The surface in question is a helix and its neighbouring strands on a DUF1651 domain-containing protein from an unclassified Synechococcus. It mixes hydrophobic side chains, such as leucine and methionine, with polar and charged ones. The binder meant to cover it is a nanobody.

Target sequence: MQDRSDLTTDRSLHQRGGEGWLVNGAQELVVQFRPFGAAPQSQWVELRTFRWVRPHLPVPQSQRRMPRSSAVDAWQHMLNLGWRRCAAPVR

Starting nanobody: QVQLQESGGGLVQAGGSLRLSCAASGTISSIANAGWYRQAPGKERELVASILSTGKTNYADSVKGRFTISRDNAKNTVYLQMNSLKPEDTAVYYCAVLELYRDGGLVLGLYWGQGTQVTVSS

In silico complex, binder last:
């Protein structure tokens, strides 16, 4: 839930994709898309990839960074390939 | 470095057929997770067809029964056979590939072609 601050860039990124978690159970993977950088309107997104084999916790595998527009395209393409949004698998 | 090249577009009469190809080059080991997208002028890009590593396919409602996605792993190529073409199918068609593994390592590579024009005249 967005707090009362006016961080409209975060809301826009969330609405178009490119922030959050995508899971593919058949591939045993979950990927976190998170903005990174010092500014609230970051132009970069970090993709953190975890191997996820139930009942175990996800295990970090790799990370990469890409421009925000590339991350939105990646997110949308992954959804079209059967990846789904999910809650963070670990707290 | 992986590159995707679409081909097979062109001008065709309504009711005709075209076969699009998307050839991957470089170190990509598999094109198992691929899709074809299209974008008409002034419209958003939309999914046309996808094929998963399992072989499962998915199609947009507007093309079901007319279009078939397939792949040839030996040629590292994905195809879109388009039959019974309609003027509404006019668009630039793009190939997209998700590469999960290369040489046993997880790479999560996301690749797009530059597009091929399909024009269907009435």
């Amino acid at each position: 839930m967005q707090d009362r601050s006016d961080l409209t860039t975060d809301r826009s990124l969330h609405q178009r994709g490119g922030e959050g978690w995508l899971v593919n159970g058949a591939q045993e993977l979950v990927v976190q898309f998170r903005p990174f950088g010092a500014a609230p309107q970051s132009q970069w997104v970090e993709l953190r990839t975890f191997r996820w084999v139930r009942p175990h916790l996800p295990v970090p595998q790799s990370q990469r960074r890409m421009p925000r527009s590339s991350a939105v395209d990646a997110w949308q393409h992954m959804l079209n390939l059967g990846w789904r949004r999910c809650a963070a698998p670990v707290r | 470095q992986v590159q995707l090249q679409e081909s097979g577009g062109g001008l065709v009469q309504a009711g005709g057929s075209l076969r699009l190809s998307c050839a991957a080059s470089g170190t990509i080991s598999s094109i198992a997770n691929a899709g074809w997208y299209r974008q008409a002028p002034g419209k958003e890009r939309e999914l046309v067809a996808s094929i998963l590593s399992t072989g499962k396919t998915n199609y947009a409602d507007s093309v079901k029964g007319r279009f078939t996605i397939s792949r040839d792993n030996a040629k590292n190529t994905v195809y879109l056979q388009m039959n019974s073409l309609k003027p509404e199918d006019t668009a630039v068609y793009y190939c997209a590939v998700l590469e999960l593994y290369r040489d046993g390592g997880l790479v999560l590579g996301l690749y797009w072609g530059q597009g091929t024009q399909v024009t269907v005249s009435s």

Residues are numbered sequentially along each chain, not by an antibody scheme. In each trial, a script makes one or more swaps in the parent, the best nanobody so far. The structures are computer models, and every effect on binding is predicted from them rather than measured.

## Trial 1: Positions 50 and 101

The starting nanobody has no reliable pose, so its Ser50 in CDR2 and Tyr101 in CDR3 have no known partners. What does p.Ser50Arg/p.Tyr101Asn do?

Prediction: The pair is expected to weaken binding, and the parent stays. The pose remains uncertain, leaving no contacts to explain why.

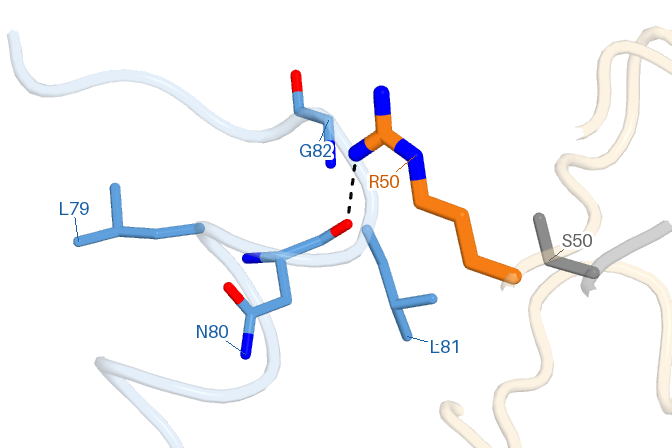
The p.Ser50Arg swap near target Leu79, Asn80, Leu81 and Gly82, with the old side chain gray, the new one orange and the target blue. Only one of the repeated predictions is pictured each time, with dashes for its possible hydrogen bonds; the text follows the consensus of the predictions, so the two can differ.

## Trial 2: Position 33

Binder Asn33, in CDR1, likewise has no assignable contacts. What happens when p.Asn33Asp turns its amide into an acid?

Prediction: Modelled binding is improved, and this becomes the parent. A credible pose emerges, with Asp33 against target Leu81. Leucine offers no partner for a charge, so that contact alone does not explain the gain.

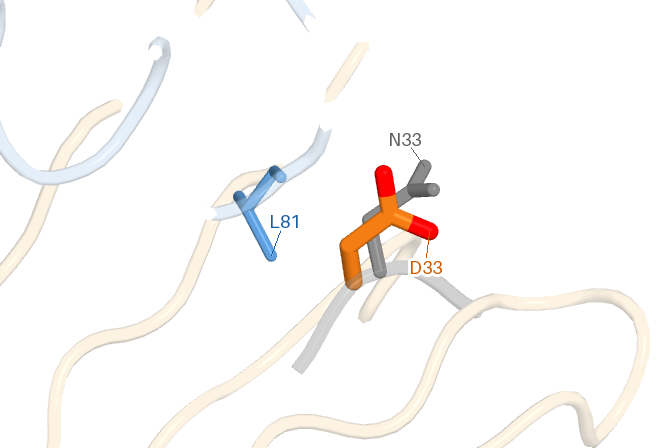
The p.Asn33Asp swap beside target Leu81.

## Trial 3: Two alanines

Binder Ala34 grazes target Leu81, while Ala96 in CDR3 rests against target His77. How does p.Ala34Ile/p.Ala96Asn fare?

Prediction: Computed binding is sharply reduced, and the pose becomes uncertain. Both swaps add bulk beside the target helix, so crowding is plausible, though either could be responsible.

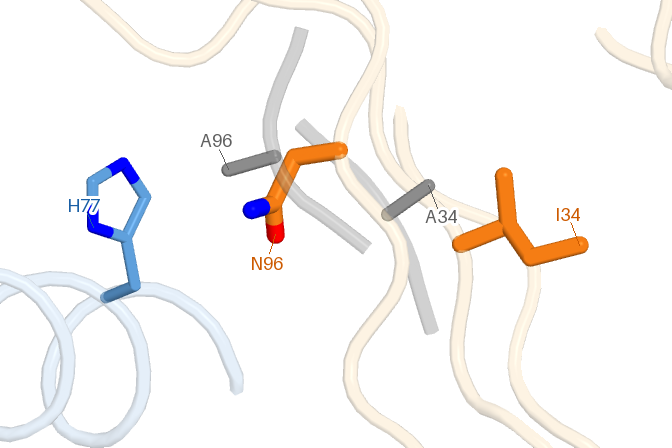
The p.Ala34Ile/p.Ala96Asn swaps with target His77.

## Trial 4: Two valines

In CDR3, Val97 brushes target His77 and Val107 brushes target Arg64. What comes of making both polar with p.Val97Gln/p.Val107Glu?

Prediction: This is expected to weaken binding. No dependable pose remains, so nothing supports a salt bridge from the glutamate to target Arg64. Valine favors an extended backbone, and one or both may have helped shape the loop.

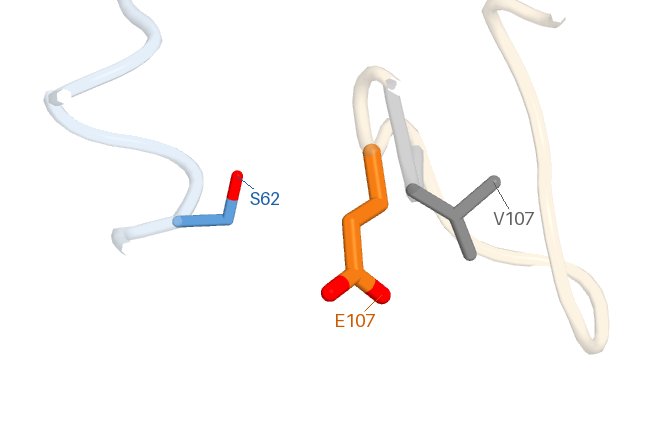
The p.Val107Glu swap with target Ser62.

## Trial 5: Position 31

Ile31 in CDR1 makes no lasting contact with the target. Does p.Ile31Asp matter?

Prediction: The swap is expected to strengthen binding and is carried forward. Asp31 has no steady partner either, but binder Leu98 now meets target Trp83. The benefit may be indirect, through a change in how the nanobody sits.

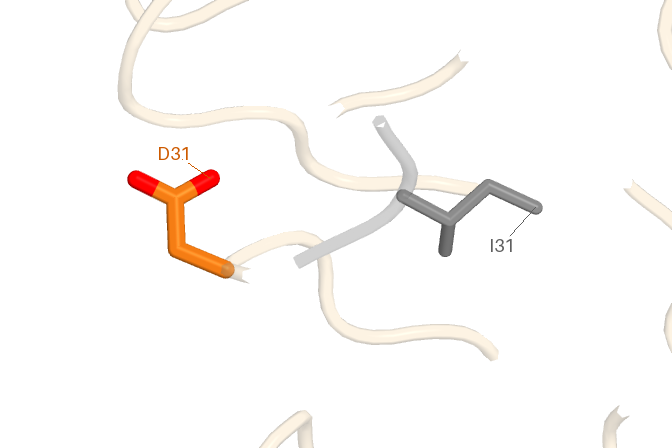
The p.Ile31Asp swap, with the old binder overlaid on the new pose and no target residue near enough to draw.

## Trial 6: Positions 106 and 107

Binder Leu106 lies against target Leu29, Thr49 and Gln61, and its neighbour Val107 skims target Arg64. What follows from p.Leu106Ile/p.Val107Thr?

Prediction: Modelled binding is improved, and both swaps join the parent. Ile106 keeps target Leu29 and Gln61, gives up Thr49, and forms backbone hydrogen bonds with Gln61 and Ser62. Binder Thr107 lightly meets target Ser62, and binder Leu108 gains target Met78. Both new residues are beta-branched, which may suit an extended segment running along the target strand, but their contributions cannot be separated.

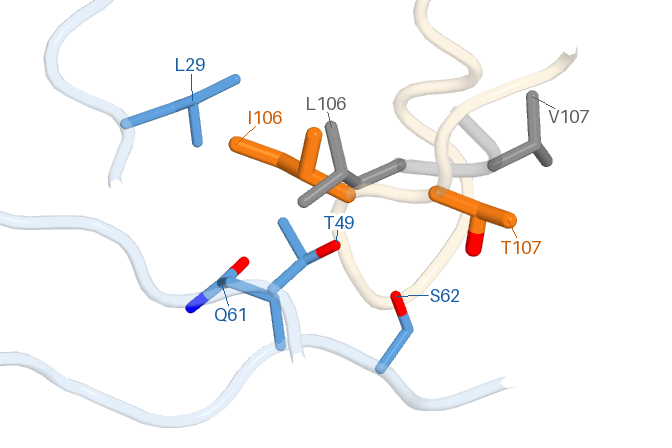
The p.Leu106Ile/p.Val107Thr swaps with target Leu29, Thr49, Gln61 and Ser62.

## Trial 7: Position 98

Leu98 in CDR3 nestles against target Leu81 and Trp83. What if p.Leu98Val shortens it by a carbon?

Prediction: Computed binding is reduced, so leucine stays. Val98 touches target His77 and Leu81 but misses Trp83. That lost reach probably costs more than is recovered by a new contact between binder Leu110 and target Met78.

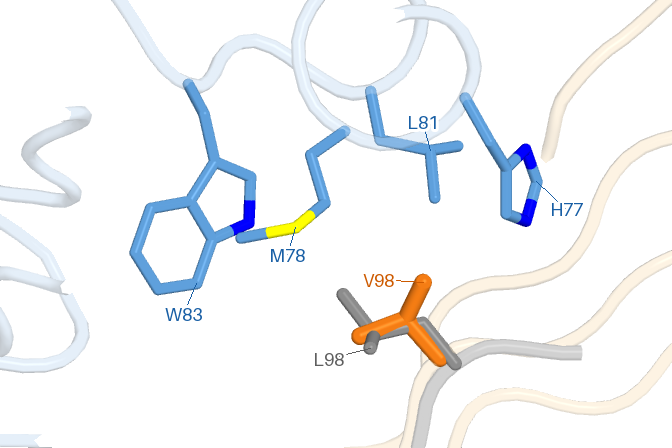
The p.Leu98Val swap among target His77, Met78, Leu81 and Trp83.

## Trial 8: Positions 34 and 110

Binder Ala34 just reaches target Leu81, and binder Leu110 covers target Ala74. How does the interface respond to p.Ala34Phe/p.Leu110Gln?

Prediction: The pair is expected to weaken binding greatly, and the nanobody can no longer be placed reliably. The ring may be too large, the glutamine may be too polar for its site, or both.

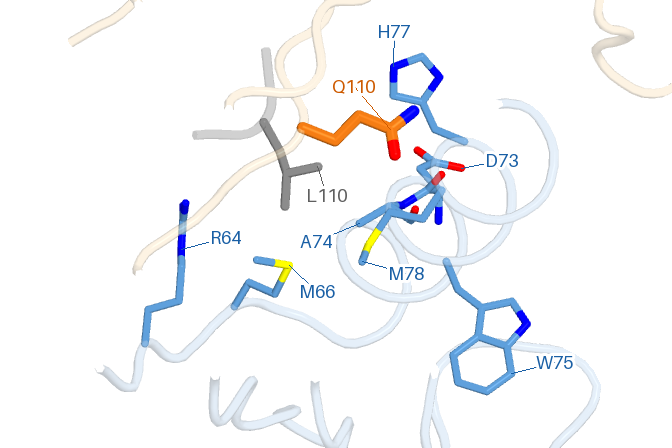
The p.Leu110Gln swap, overlaid on the parent's pose, amid target residues including Met66, Ala74, His77 and Met78.

## Trial 9: Position 52

Leu52 in CDR2 leans on target Leu81. What does an aromatic ring do here, in p.Leu52Phe?

Prediction: Modelled binding is much reduced, with no settled pose. Both side chains are hydrophobic, so shape is the likely problem: a broad, rigid ring may not fit where leucine does.

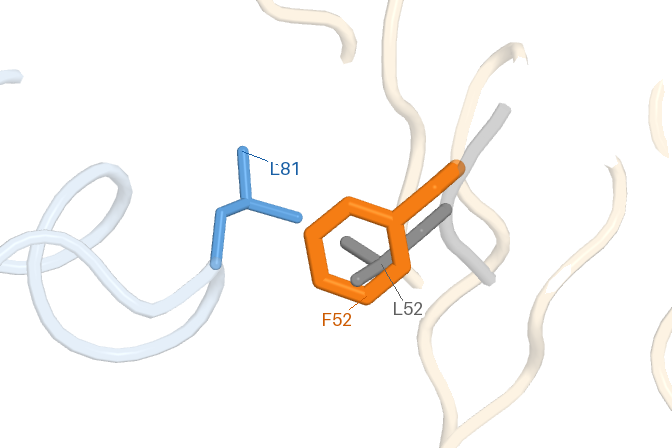
The p.Leu52Phe swap beside target Leu81.

## Trial 10: Position 50

Binder Ser50 makes glancing contact with target Asn80 and Leu81. What is the effect of p.Ser50Asp?

Prediction: Expected binding is severely reduced, and the pose is again unresolved. A carboxylate here might have to shed water against the helix, with no positive charge on either target residue to compensate.

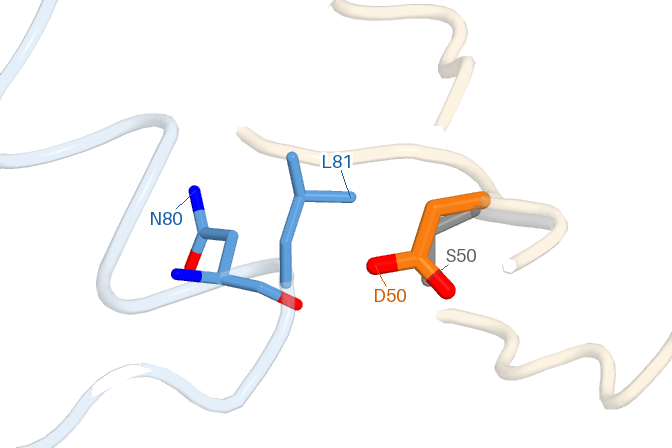
The p.Ser50Asp swap, overlaid on the parent's pose, near target Asn80 and Leu81.

## Trial 11: Position 33 again

Binder Asp33 sits against target Leu81. What if p.Asp33Leu gives that leucine a hydrophobic partner?

Prediction: The swap is expected to weaken binding markedly, and no trustworthy pose survives. Asparagine and leucine both resemble aspartate in size, yet both do worse. This hints that the charge matters, perhaps through loop conformation, although the contacts do not show how.

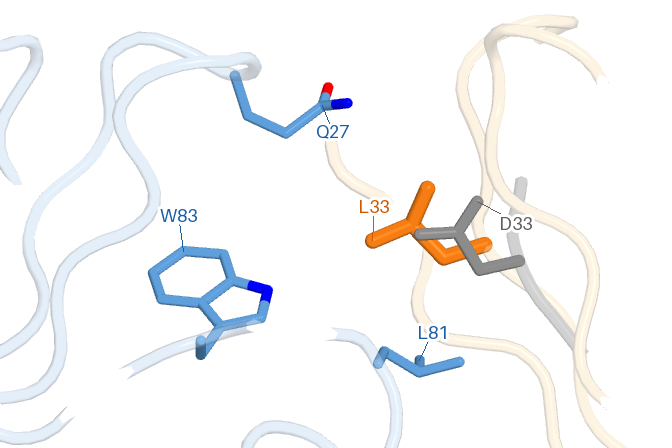
The p.Asp33Leu swap with target Gln27, Leu81 and Trp83.

## Trial 12: Position 100

Leu100 in CDR3 contacts target Gln27 and Leu29. Does moving its branch point with p.Leu100Ile change anything?

Prediction: Computed binding is improved, giving a new parent. Ile100 keeps the same partners, while binder Arg102 gains a hydrogen bond to the backbone of target Gln27. Binder Ile106 also reaches target Arg51, though binder Leu108 leaves target Val31. Isoleucine seems to help by adjusting the surrounding loop.

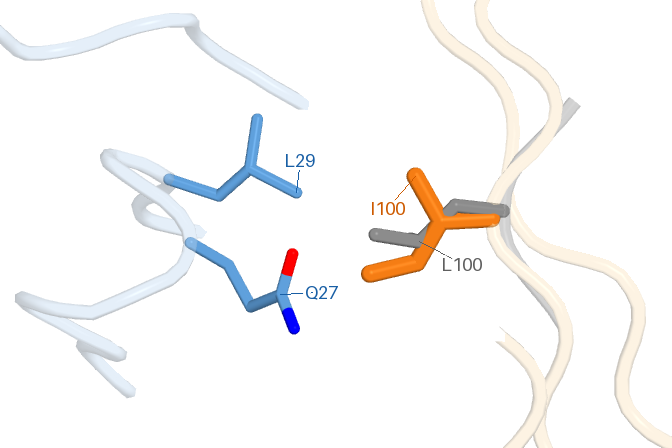
The p.Leu100Ile swap with target Gln27 and Leu29.

## Trial 13: Position 110

Binder Leu110 rests on target Ala74. How does the smaller side chain of p.Leu110Val compare?

Prediction: Modelled binding is essentially unchanged, and the parent keeps leucine. Val110 still covers target Ala74, suggesting that either hydrophobic residue suffices. A salt bridge appears between binder Glu44 and target Arg16 without an evident net benefit.

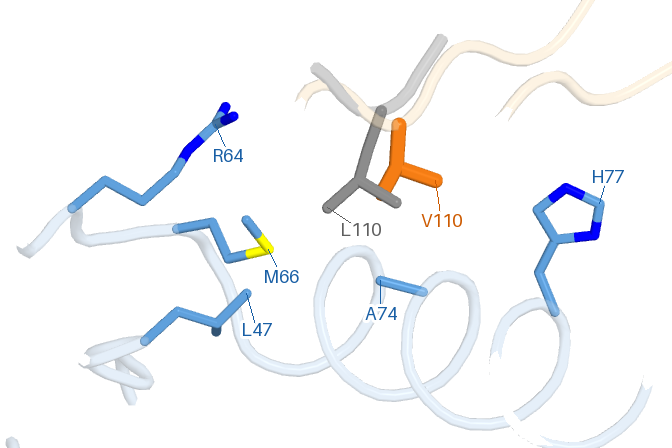
The p.Leu110Val swap among target Leu47, Arg64, Met66, Ala74 and His77.

## Trial 14: Position 98 again

With Ile100 in the parent, binder Leu98 still spans target Leu81 and Trp83. What does p.Leu98Val do in this setting?

Prediction: Once more it is expected to weaken binding. Valine again meets target His77 and Leu81 without Trp83, reinforcing the idea that this position needs leucine's length.

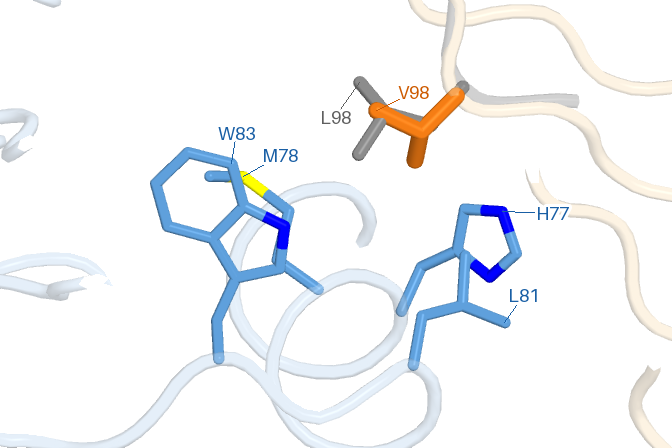
The p.Leu98Val swap with target His77, Met78, Leu81 and Trp83.

## Trial 15: Position 109

Gly109 in CDR3 lies at the edge of contact with target Arg64. What happens when p.Gly109Ser adds a side chain?

Prediction: Computed binding is reduced. Ser109 still only grazes target Arg64, but nearby packing shifts. Binder Leu108 gains target Thr49 and Trp83, and binder Leu110 gains target His77, while binder Leu98 and Trp112 lose Trp83 and His77, respectively. Glycine may allow a backbone shape that seats the loop better.

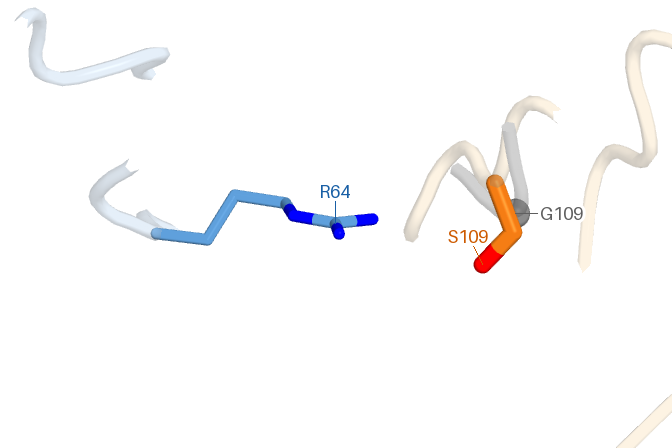
The p.Gly109Ser swap beside target Arg64.

## Trial 16: Two glycines

Binder Gly105 and Gly109 lightly touch target Gln61 and Arg64, respectively. What if p.Gly105Arg/p.Gly109Ser replaces both?

Prediction: Together they are expected to weaken binding substantially. Arg105 finds no stable partner, and Ser109 stays near target Arg64. Binder residues 106 to 108 gain contacts with target Thr49, Arg64 and Val31. However, binder Leu98 loses target Trp83, Ile100 loses target Leu29, and Arg102 loses the backbone of target Gln27. The loop appears to trade away its more valuable contacts.

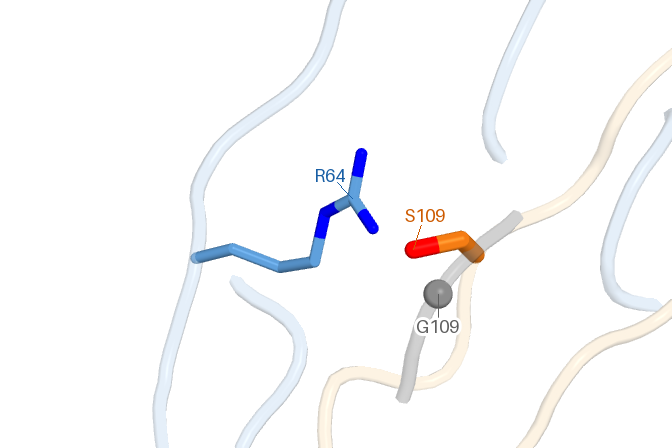
The p.Gly109Ser swap from this pair, with target Arg64.

## Trial 17: Positions 99 and 105

Binder Glu99 has no consistent target contact, while Gly105 skims target Gln61. How does p.Glu99Asp/p.Gly105Arg fare?

Prediction: Modelled binding is greatly reduced. Neither new residue engages the target steadily. Binder Leu108 picks up target Val31, but Arg102 loses its hydrogen bonds to target Gln27 and Ile106 leaves target Arg51, which suggests a disturbed CDR3.

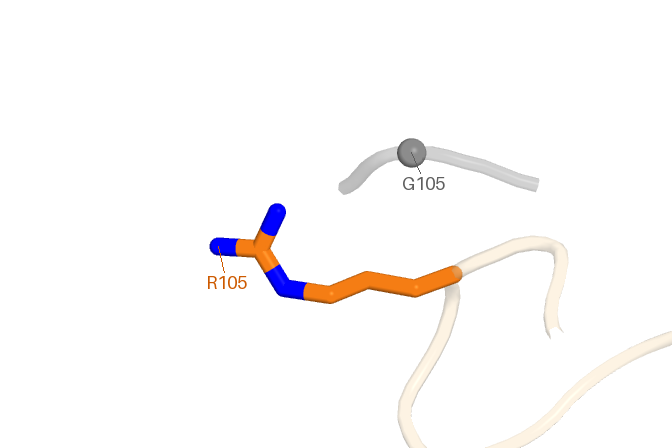
The p.Gly105Arg swap from this pair, with the old binder overlaid on the new pose and no target residue within drawing range.

## Trial 18: Position 105

What does p.Gly105Arg do alone, replacing the binder glycine that brushes target Gln61?

Prediction: It is expected to weaken binding, and the parent stands. Arg105 has no steady partner, and the same links to target Gln27 and Arg51 disappear. Binder Tyr101 now hydrogen-bonds to target Arg51, and Leu108 meets target Val31 and Trp83, apparently without making up the loss. Glycine's flexibility probably matters here. Both earlier pairs with this swap did worse, implying that Ser109 and Asp99 each added a cost.

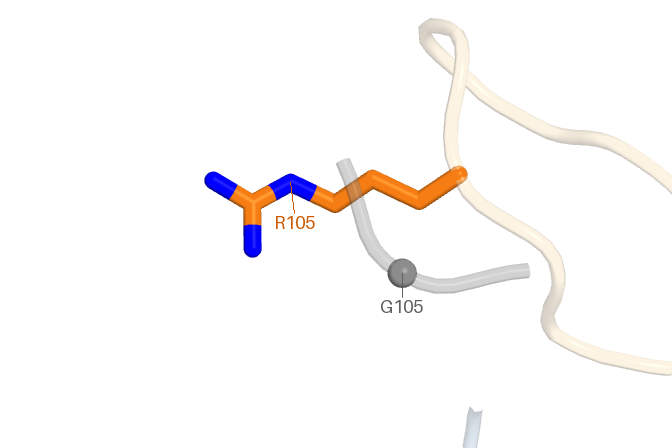
The lone p.Gly105Arg swap, with the old binder overlaid on the new pose and no target residue close enough to show.

## What the target wants

The best design comes from trial 12 and carries p.Ile31Asp/p.Asn33Asp/p.Leu100Ile/p.Leu106Ile/p.Val107Thr. Its predicted binding is greatly improved over the start, and its interface is modelled with confidence.

Final nanobody: QVQLQESGGGLVQAGGSLRLSCAASGTISSDADAGWYRQAPGKERELVASILSTGKTNYADSVKGRFTISRDNAKNTVYLQMNSLKPEDTAVYYCAVLEIYRDGGITLGLYWGQGTQVTVSS

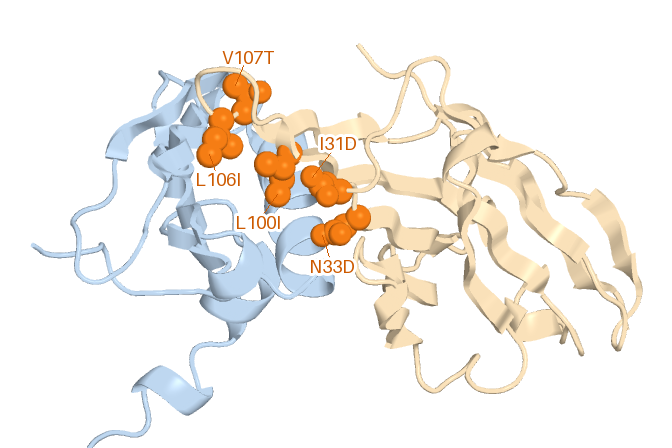
The whole final complex, with the target pale blue, the binder pale orange and side chains that differ from the start as orange spheres.

Along the target helix, the predictions favor closely fitted, mostly aliphatic side chains. Binder Leu52 and Leu98 gather around target Leu81, with Leu98 long enough to reach target Trp83, and either leucine or valine at binder position 110 covers target Ala74. In CDR1, aspartate is preferred at 31 and 33, for reasons the contacts leave open.

The nanobody framework also meets this helix, although no trial tests its role. Its Tyr37 hydrogen-bonds to target His77 and Asn80, its Arg45 forms a salt bridge with target Asp73, its Leu47 lies on target Asn80, and its Trp112 covers target Asp73 and His77.

Toward the strands, the predictions favor beta-branched CDR3 residues: Ile100, and Ile106 together with Thr107. Both isoleucines touch target Leu29. Binder Ile106 and Leu108 provide backbone hydrogen bonds along target Gln61, Ser62 and Arg64, while binder Arg102 holds target Gln27.

The binder changes to avoid, by these predictions, are a ring at 52, an acid at 50, leucine at 33, valine at 98, and the replacements tried for Gly105 and Gly109. Enlarging Ala34 or Ala96 also looks risky, though that evidence comes only from paired swaps.